# Changing a minibinder against bacterial 3 beta-hydroxysteroid dehydrogenase/Delta 5→4-isomerase

Target sequence: MRVLIIGASGNVGGHTVHHALKAGHEVSAGARDPSKIEGEDPKLRRVETDVMKPDTLRAAVEGQDAVILTFGAPLTRQTILHAPTLCADGTANVIDAMKDAGVKRLIAMTAIGAGDSAGHGRFVFRRIIEPVLLGRIMEDRTRQEEIVRTSGLPEWVIVRPTELADRDTAPIRVIEDLEAEPEPETIAREDVGRFLVARVDGRDYDGRAVLITN

Starting binder: HKTTKEMLEEWLKNHGLELPPKIILLLAQIVEKFEQMMNIEKATEEDVDEALSLIDQAKAAFKKDELLSDSVERGLKKVEDWAEEIRAKVRAKN

This is the structural model for those sequences.
């Protein structure tokens, strides 16, 4: 399959590129600075993408079978102070480019705390810390999910990882009942990338937002 | 067994964020106060007043360090609203 990965120079993005190549896909690895994308493989192509510059997206999306989104606003002093729109606006721009190019399949990484997963986890800790420190980021992720759900794309999956961690890979679980698992485990960044790549050919979660953890 | 402050510090590290030590301490104290108040049978209106005082102190600390955004204010308001929900439950049991 021909796969475009946007955010490929990021933490999860690099793992996603690695696993997509390992699965035998032809990979377009998209970043604002493509020179930061590591690895050598005859099926790897580096492309400039800036989700806030639609012209870069049009060129990158053309001819692709699927698009994987791995970008996001970091939790920084700036994102605490200023409302990020990167996830929502960037996703809308990618969807527009996909429709213009006839590309039908979108796999979007968001995060626990977006959409109907809000307020889960360590209940008291998250009910205080998330609205105070993550409020703007989670609002942007929630808008991103709504844009995907209402996009009109025929094929999409929203993947919500639990808290990302520097840990060894382990089996990936889909959390079906958040009330039964109030304190889910963290997830290895590599396992998120592996799960995202599996959605290129896998149809089990089409039209769903799924929460994954180790 | 981790303290609430240690949990918050680890959470911030995992998110690549540094906050001033006073803000970290105040947020941890707010979490601990609310954890105490989850036991409604033992919660008091004084506990709610103490939680609201800690929230006011956190707001001032965010402002002093130029971190008091509209988003932080809305988050702190949601926490205040939760404290008032607890007050209503405390009053109902009395």
């Amino acid at each position: 399959m021909r796969v475009l990965i946007i955010g490929a120079s990021g933490n999860v993005g690099g793992h996603t590129v690695h696993h997509a190549l390992k699965a035998g896909h032809e990979v377009s690895a998209g970043a604002r600075d493509p020179s930061k994308i590591e690895g050598e493989d005859p099926k790897l192509r580096r492309v400039e993408t800036d989700v806030m510059k639609p012209d870069t997206l049009r060129a990158a999306v053309e001819g692709q079978d699927a698009v994987i989104l791995t970008f996001g606003a970091p939790l920084t002093r700036q994102t605490i102070l200023h409302a990020p729109t990167l996830c929502a606006d960037g996703t809308a721009n990618v969807i527009d480019a996909m429709k213009d190019a006839g590309v039908k399949r979108l796999i979007a990484m968001t995060a626990i705390g977006a959409g109907d997963s809000a307020g889960h986890g360590r209940f008291v800790f998250r009910r205080i810390i998330e609205p105070v420190l993550l409020g703007r980021i989670m609002e942007d992720r929630t808008r991103q999910e709504e844009i995907v759900r209402t996009s009109g794309l025929p094929e999409w999956v929203i993947v919500r990882p639990t808290e990302l961690a520097d840990r060894d890979t382990a089996p990936i679980r889909v959390i079906e009942d958040l009330e039964a698992e109030p304190e889910p485990e963290t997830i290895a960044r590599e396992d998120v990338g592996r799960f995202l790549v599996a959605r290129v050919d896998g149809r089990d979660y089409d039209g769903r937002a799924v929460l994954i953890t180790n | 067994h981790k303290t609430t402050k240690e949990m918050l510090e680890e959470w911030l590290k995992n998110h690549g964020l540094e906050l001033p030590p006073k803000i970290i301490l105040l947020l941890a104290q707010i979490v601990e106060k609310f954890e105490q108040m989850m036991n409604i049978e033992k919660a008091t209106e004084e506990d709610v007043d103490e939680a609201l005082s800690l929230i006011d102190q956190a707001k001032a600390a965010f402002k002093k360090d130029e971190l008091l955004s509209d988003s932080v204010e809305r988050g702190l308001k949601k926490v205040e609203d939760w404290a008032e929900e607890i007050r209503a439950k405390v009053r109902a049991k009395n």

All structures and binding outcomes here were computed, with no experimental measurements behind them.

## 1. Binder position 66

Put simply, glycine in place of Glu66 left predicted binding much as it was. The binder's loop glutamate had only grazed the target's Arg77 and Leu81, and glycine still brushed Leu81, so the side chain probably contributed little. The starting binder remained the parent sequence, the best design so far and the basis for the next variant.

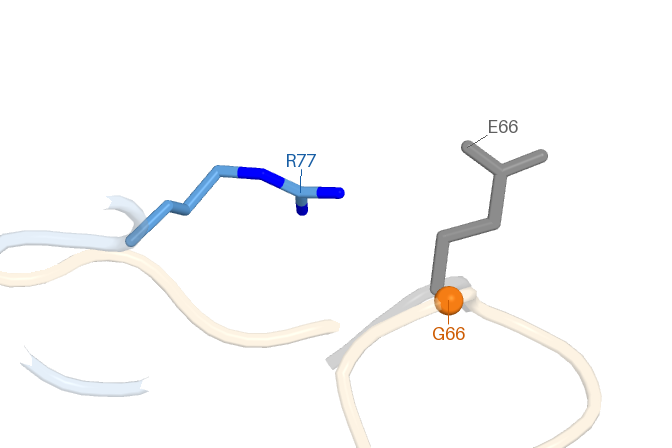
Glycine in place of Glu66 near the target's Arg77, with the old side chain gray, the new one orange and target residues blue. Each close-up shows one of several predicted models, with close polar atoms joined by dashes; some don't hold up in repeat predictions, and the text doesn't count them.

## 2. Binder positions 65 and 66

With glutamate in place of Asp65 and glycine in place of Glu66, the binder was expected to grip about as tightly as the parent sequence. Either acid at position 65 hydrogen-bonded to the target's Arg77 through the binder's backbone, which may explain why side-chain length mattered little. Glycine again just brushed the target's Leu81. Neither change was kept.

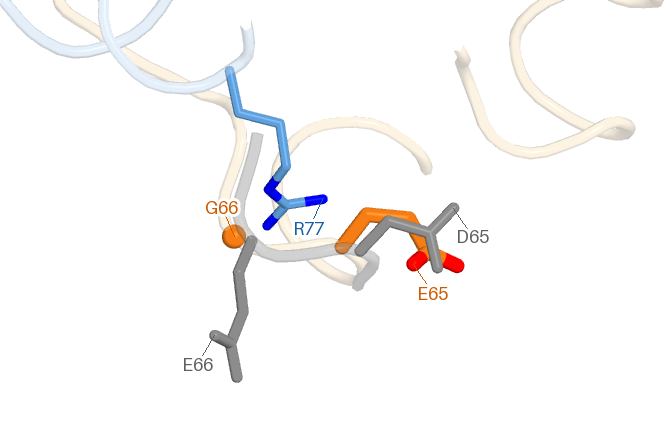
Glutamate in place of Asp65 and glycine in place of Glu66, with the target's Arg77.

## 3. Binder positions 67 and 74

Phenylalanine in place of Leu67 and leucine in place of Arg74 appeared to have no real effect on predicted binding. Phenylalanine lay against the target's Arg77 as leucine had, preserving a hydrophobic contact. Leucine at 74 removed a positive charge near the target's Arg136 but scarcely reached its Glu139. Neither that relief nor a new backbone hydrogen bond from binder Glu66 to target Arg77 brought a net gain, and the parent sequence stayed.

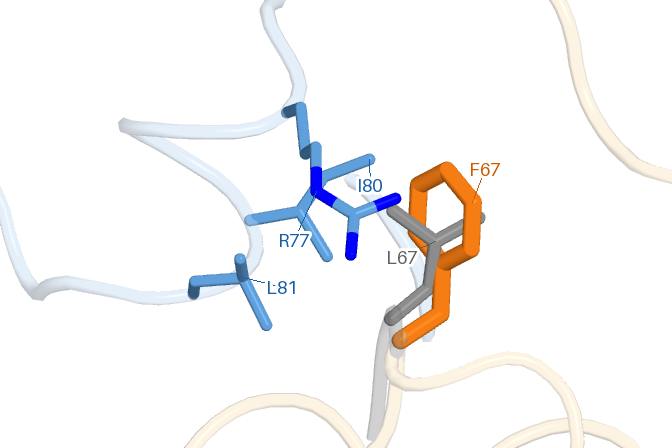
Phenylalanine in place of Leu67, with the target's Arg77, Ile80 and Leu81.

## 4. Binder position 35

For asparagine in place of Glu35, the computed verdict was inconsequential. Both side chains rested on the target's Val124 from the binder's second helix. Valine offers no partner for a charge, so a neutral amide presumably served equally well. The change was not retained.

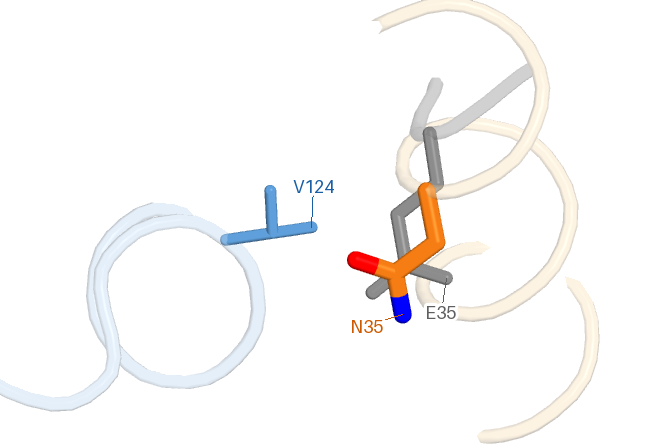
Asparagine in place of Glu35, beside the target's Val124.

## 5. Binder position 71

Tryptophan in place of Ser71 was predicted to make the binder stick just as before. Serine, in the fourth helix, had touched the target's Arg136 and hydrogen-bonded to its backbone. Tryptophan gave up that bond and spread across the target's Gly135, Arg136 and Glu139. Broader contact with this largely polar patch seemed to add no net benefit, and serine stayed.

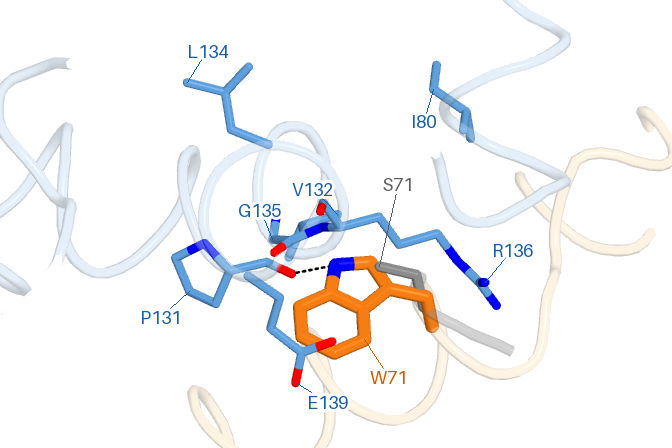
Tryptophan in place of Ser71, with target residues including Gly135, Arg136 and Glu139.

## 6. Binder positions 15 and 31

Once arginine stood in place of His15 and asparagine in place of Val31, the modelled binder gripped more tightly than the parent sequence. Arginine, in the first helix, kept histidine's contact with the target's Leu75 and added a salt bridge to its Glu163. Valine had nestled against the target's Phe125, Ile128 and Ile129, whereas asparagine touched Ile128 and hydrogen-bonded to the Phe125 backbone.

Either new polar interaction could have helped, but neither change was tested alone. Both entered the parent sequence.

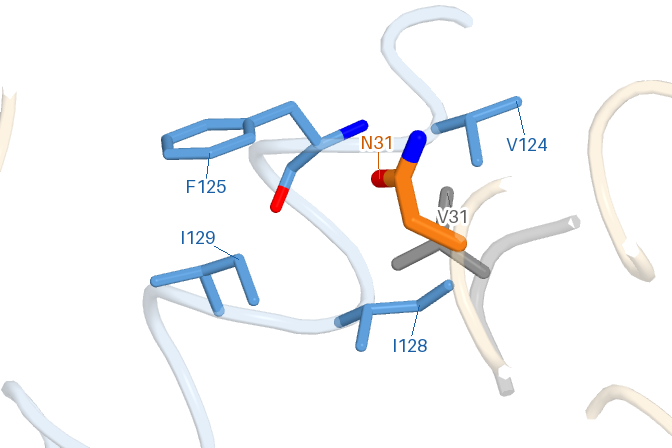
Asparagine in place of Val31, with the target's Val124, Phe125, Ile128 and Ile129.

## 7. Binder position 75

Asparagine in place of Gly75 appeared to improve binding in the prediction. Glycine, in the fourth helix, had hardly reached the target's Pro131 and Val132. Asparagine settled against both and hydrogen-bonded to the Pro131 backbone, suggesting that it filled a gap while supplying a polar partner.

The gain came although binder Leu17 lost contact with target Ile80, and binder Ser71 lost its bond to the target's Arg136 backbone. This variant became the parent sequence.

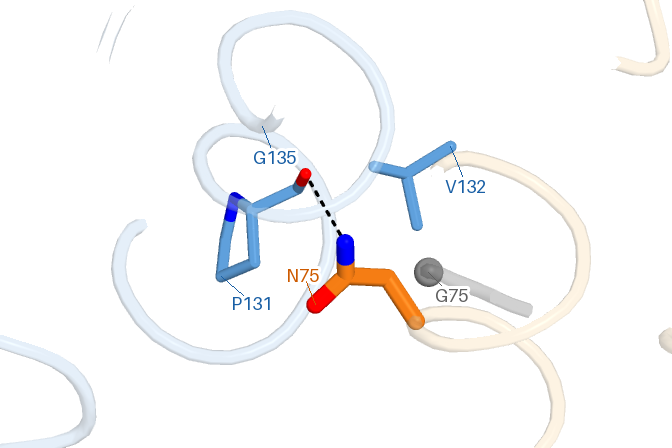
Asparagine in place of Gly75, with the target's Pro131, Val132 and Gly135.

## 8. Binder position 69

For leucine in place of Ser69, the predicted verdict was strongly detrimental. The loop serine had hydrogen-bonded to the backbone of the target's Ile80 while touching Leu81. Leucine lay against the target's Ile80, Leu81 and Arg136, but its side chain could not make that bond.

Elsewhere, binder Trp11 lost contact with target Leu75, and binder Asp65 lost its backbone bond to target Arg77. A few contacts formed, including one between binder Leu17 and target Ile80, but swapping a small polar anchor for bulk probably unsettled the fit. Serine was retained.

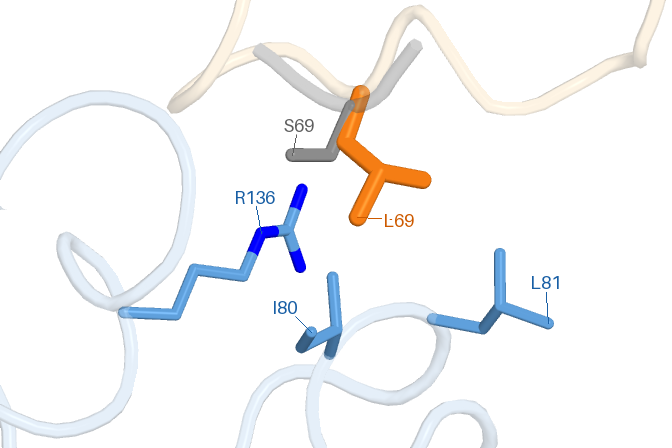
Leucine in place of Ser69, with the target's Ile80, Leu81 and Arg136.

## 9. Binder position 67

Put simply, glutamine in place of Leu67 made the modelled binder stick far less tightly. Leucine had rested on the target's Arg77 and Leu81, while glutamine only skimmed Leu81. Binder Leu17 regained contact with target Ile80, evidently without compensating. Since phenylalanine had been tolerated in variant 3, this loop position seemed to need a hydrophobic side chain. The change was dropped.

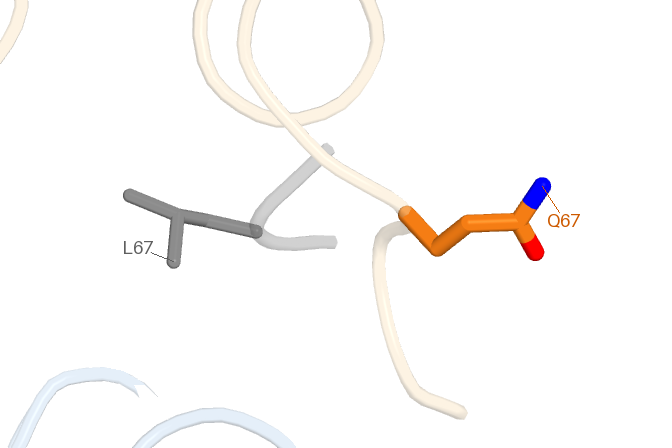
Glutamine in place of Leu67, with the old binder laid onto the new pose and no target residue near enough to draw.

## 10. Binder positions 31 and 34

With serine in place of Asn31 and histidine in place of Phe34, the binder was expected to grip more tightly than the parent sequence. Serine surrendered the hydrogen bond to the target's Phe125 backbone and only grazed its Val124, Ile128 and Ile129. Histidine kept phenylalanine's contact with target Ile128 and also reached Arg127, where a more polar ring may have suited the surroundings.

Nearby contacts shifted too. Binder Met7 gained the target's Val124 and Phe125, and binder Glu35 moved from Val124 to Phe123, while binder Leu8 and Leu27 lost Phe125 and Ile129, respectively. Neither change could be credited alone, though the Asn31 bond was apparently dispensable. Both were carried forward.

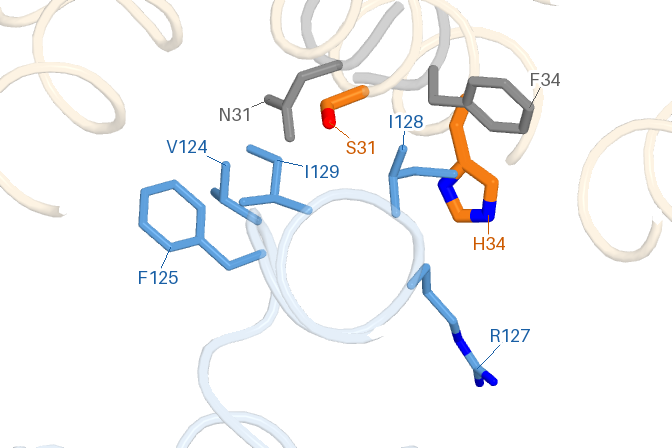
Serine in place of Asn31 and histidine in place of Phe34, with the target's Val124, Phe125, Arg127, Ile128 and Ile129.

## 11. Binder positions 15 and 66

Aspartate in place of Arg15 and leucine in place of Glu66 appeared to impair predicted binding. The short, negative aspartate lost the salt bridge to the target's Glu163 and most of the contact with its Leu75. Leucine at 66 remained marginal, brushing the target's Arg77 and Leu81. Position 15 was the likelier cause, although this pair did not isolate it. Both changes were discarded.

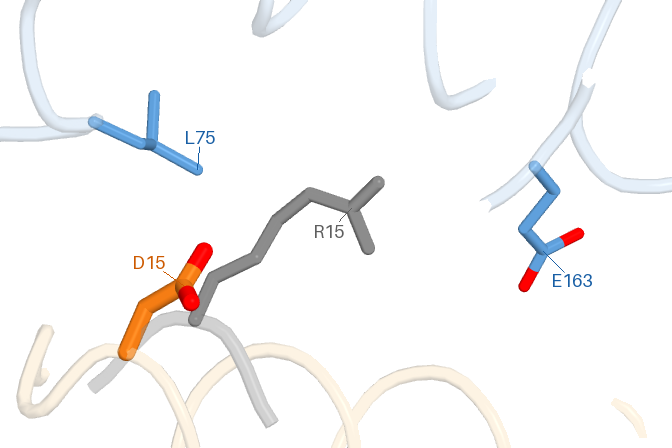
Aspartate in place of Arg15, with the target's Leu75 and Glu163.

## 12. Binder positions 18 and 35

For valine in place of Glu18 and asparagine in place of Glu35, the computed verdict was neutral. Loop position 18 had no lasting target contact with either residue. Asparagine at 35 rested on the target's Phe123 as glutamate had, again suggesting that charge mattered little there. The parent sequence stood.

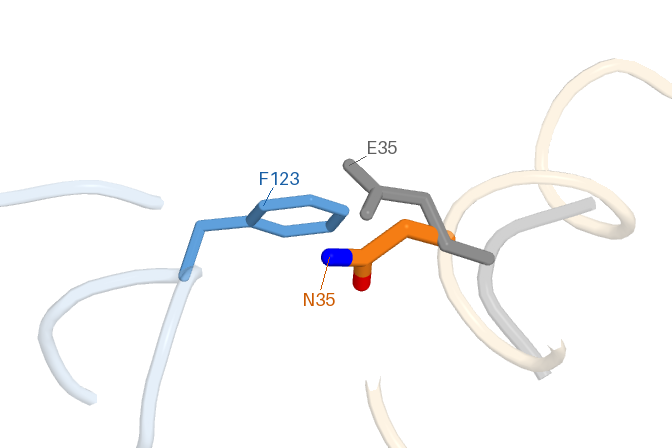
Asparagine in place of Glu35, beside the target's Phe123.

## 13. Binder positions 1 and 59

Glutamine in place of His1 and methionine in place of Lys59 left the binder predicted to stick as before. Neither the chain's first residue nor this third-helix position engaged the target steadily, before or after, which probably explained the indifference. Neither change was kept.

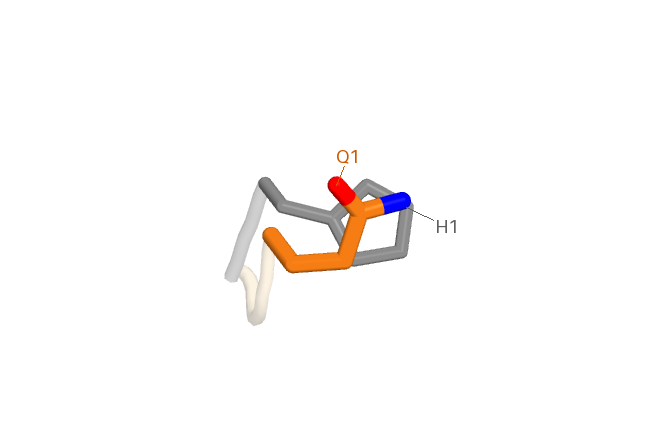
Glutamine in place of His1, with no target residue near enough to draw.

## 14. Binder positions 30 and 35

Once threonine stood in place of Ile30 and asparagine in place of Glu35, the modelled grip was about that of the parent sequence. Threonine, branched like isoleucine, still met the target's Ile128, and asparagine still met its Phe123. Binder Ser31 gained a hydrogen bond to the target's Val124 backbone while binder Met38 lost Phe123, possibly an even trade. The variant was set aside.

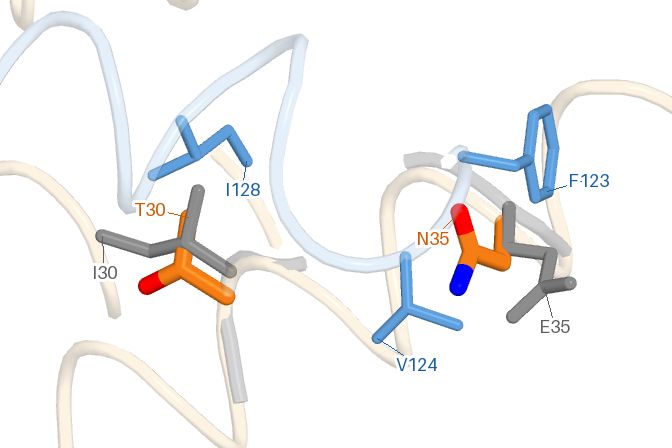
Threonine in place of Ile30 and asparagine in place of Glu35, with the target's Phe123, Val124 and Ile128.

## 15. Binder positions 72 and 76

Proline in place of Val72 and phenylalanine in place of Leu76 appeared to leave predicted binding unchanged. Both original residues had pressed on the target's Val132 from the fourth helix. Phenylalanine kept that hydrophobic contact, while proline lost it and merely grazed the target's Leu81.

Binder Glu18, Asp65 and Leu68 gained interactions with target Arg77, including a salt bridge from Asp65. These may have offset contacts lost by binder Met7 and Phe62. The parent sequence stayed.

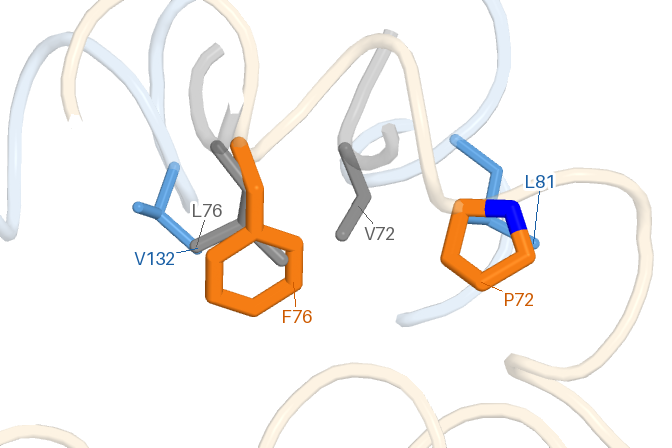
Proline in place of Val72 and phenylalanine in place of Leu76, with the target's Leu81 and Val132 and the old binder laid onto the new pose.

## The final design and what the target favored

The best design was variant 10, with arginine in place of His15, serine in place of Val31, histidine in place of Phe34 and asparagine in place of Gly75. It was predicted to bind far better than the starting binder, with a confidently modelled interface.

Final binder: HKTTKEMLEEWLKNRGLELPPKIILLLAQISEKHEQMMNIEKATEEDVDEALSLIDQAKAAFKKDELLSDSVERNLKKVEDWAEEIRAKVRAKN

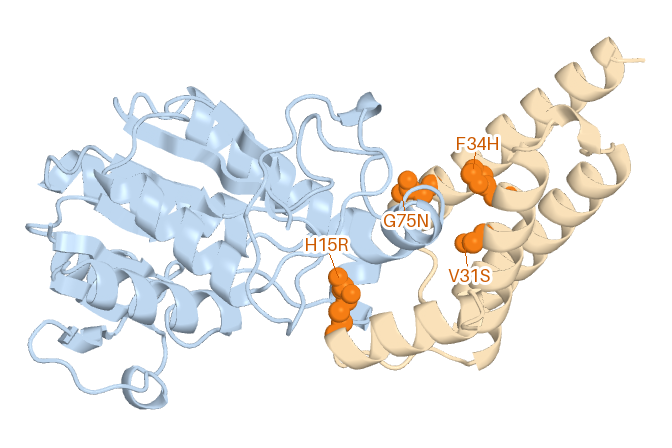
The final complex, with the target pale blue, the binder pale orange and side chains that differ from the start as orange spheres.

The predictions favored a broad hydrophobic contact. Binder Met7, Leu8, Trp11, Leu17, Leu19, Leu27, Ile30, Met38, Phe62, Val72, Leu76 and Val79 covered the target's Leu75 and the nonpolar residues from Phe123 to Leu134, though most were never varied. Binder position 67 favored a hydrophobic side chain against the target's Arg77.

Around that surface, they favored well-placed polar residues: serine at binder position 69 for the target's Ile80 backbone, and asparagine at 75 for its Pro131 backbone. A long, positive side chain at 15, reaching the target's Glu163, and serine at 31 with histidine at 34 were supported only by paired changes.

The changes to avoid were bulky leucine at binder position 69, polar glutamine at 67 and probably an acid at 15. Those tried at 1, 18, 30, 35, 59, 65, 71, 72, 74 and 76, and glycine at 66, offered no predicted advantage.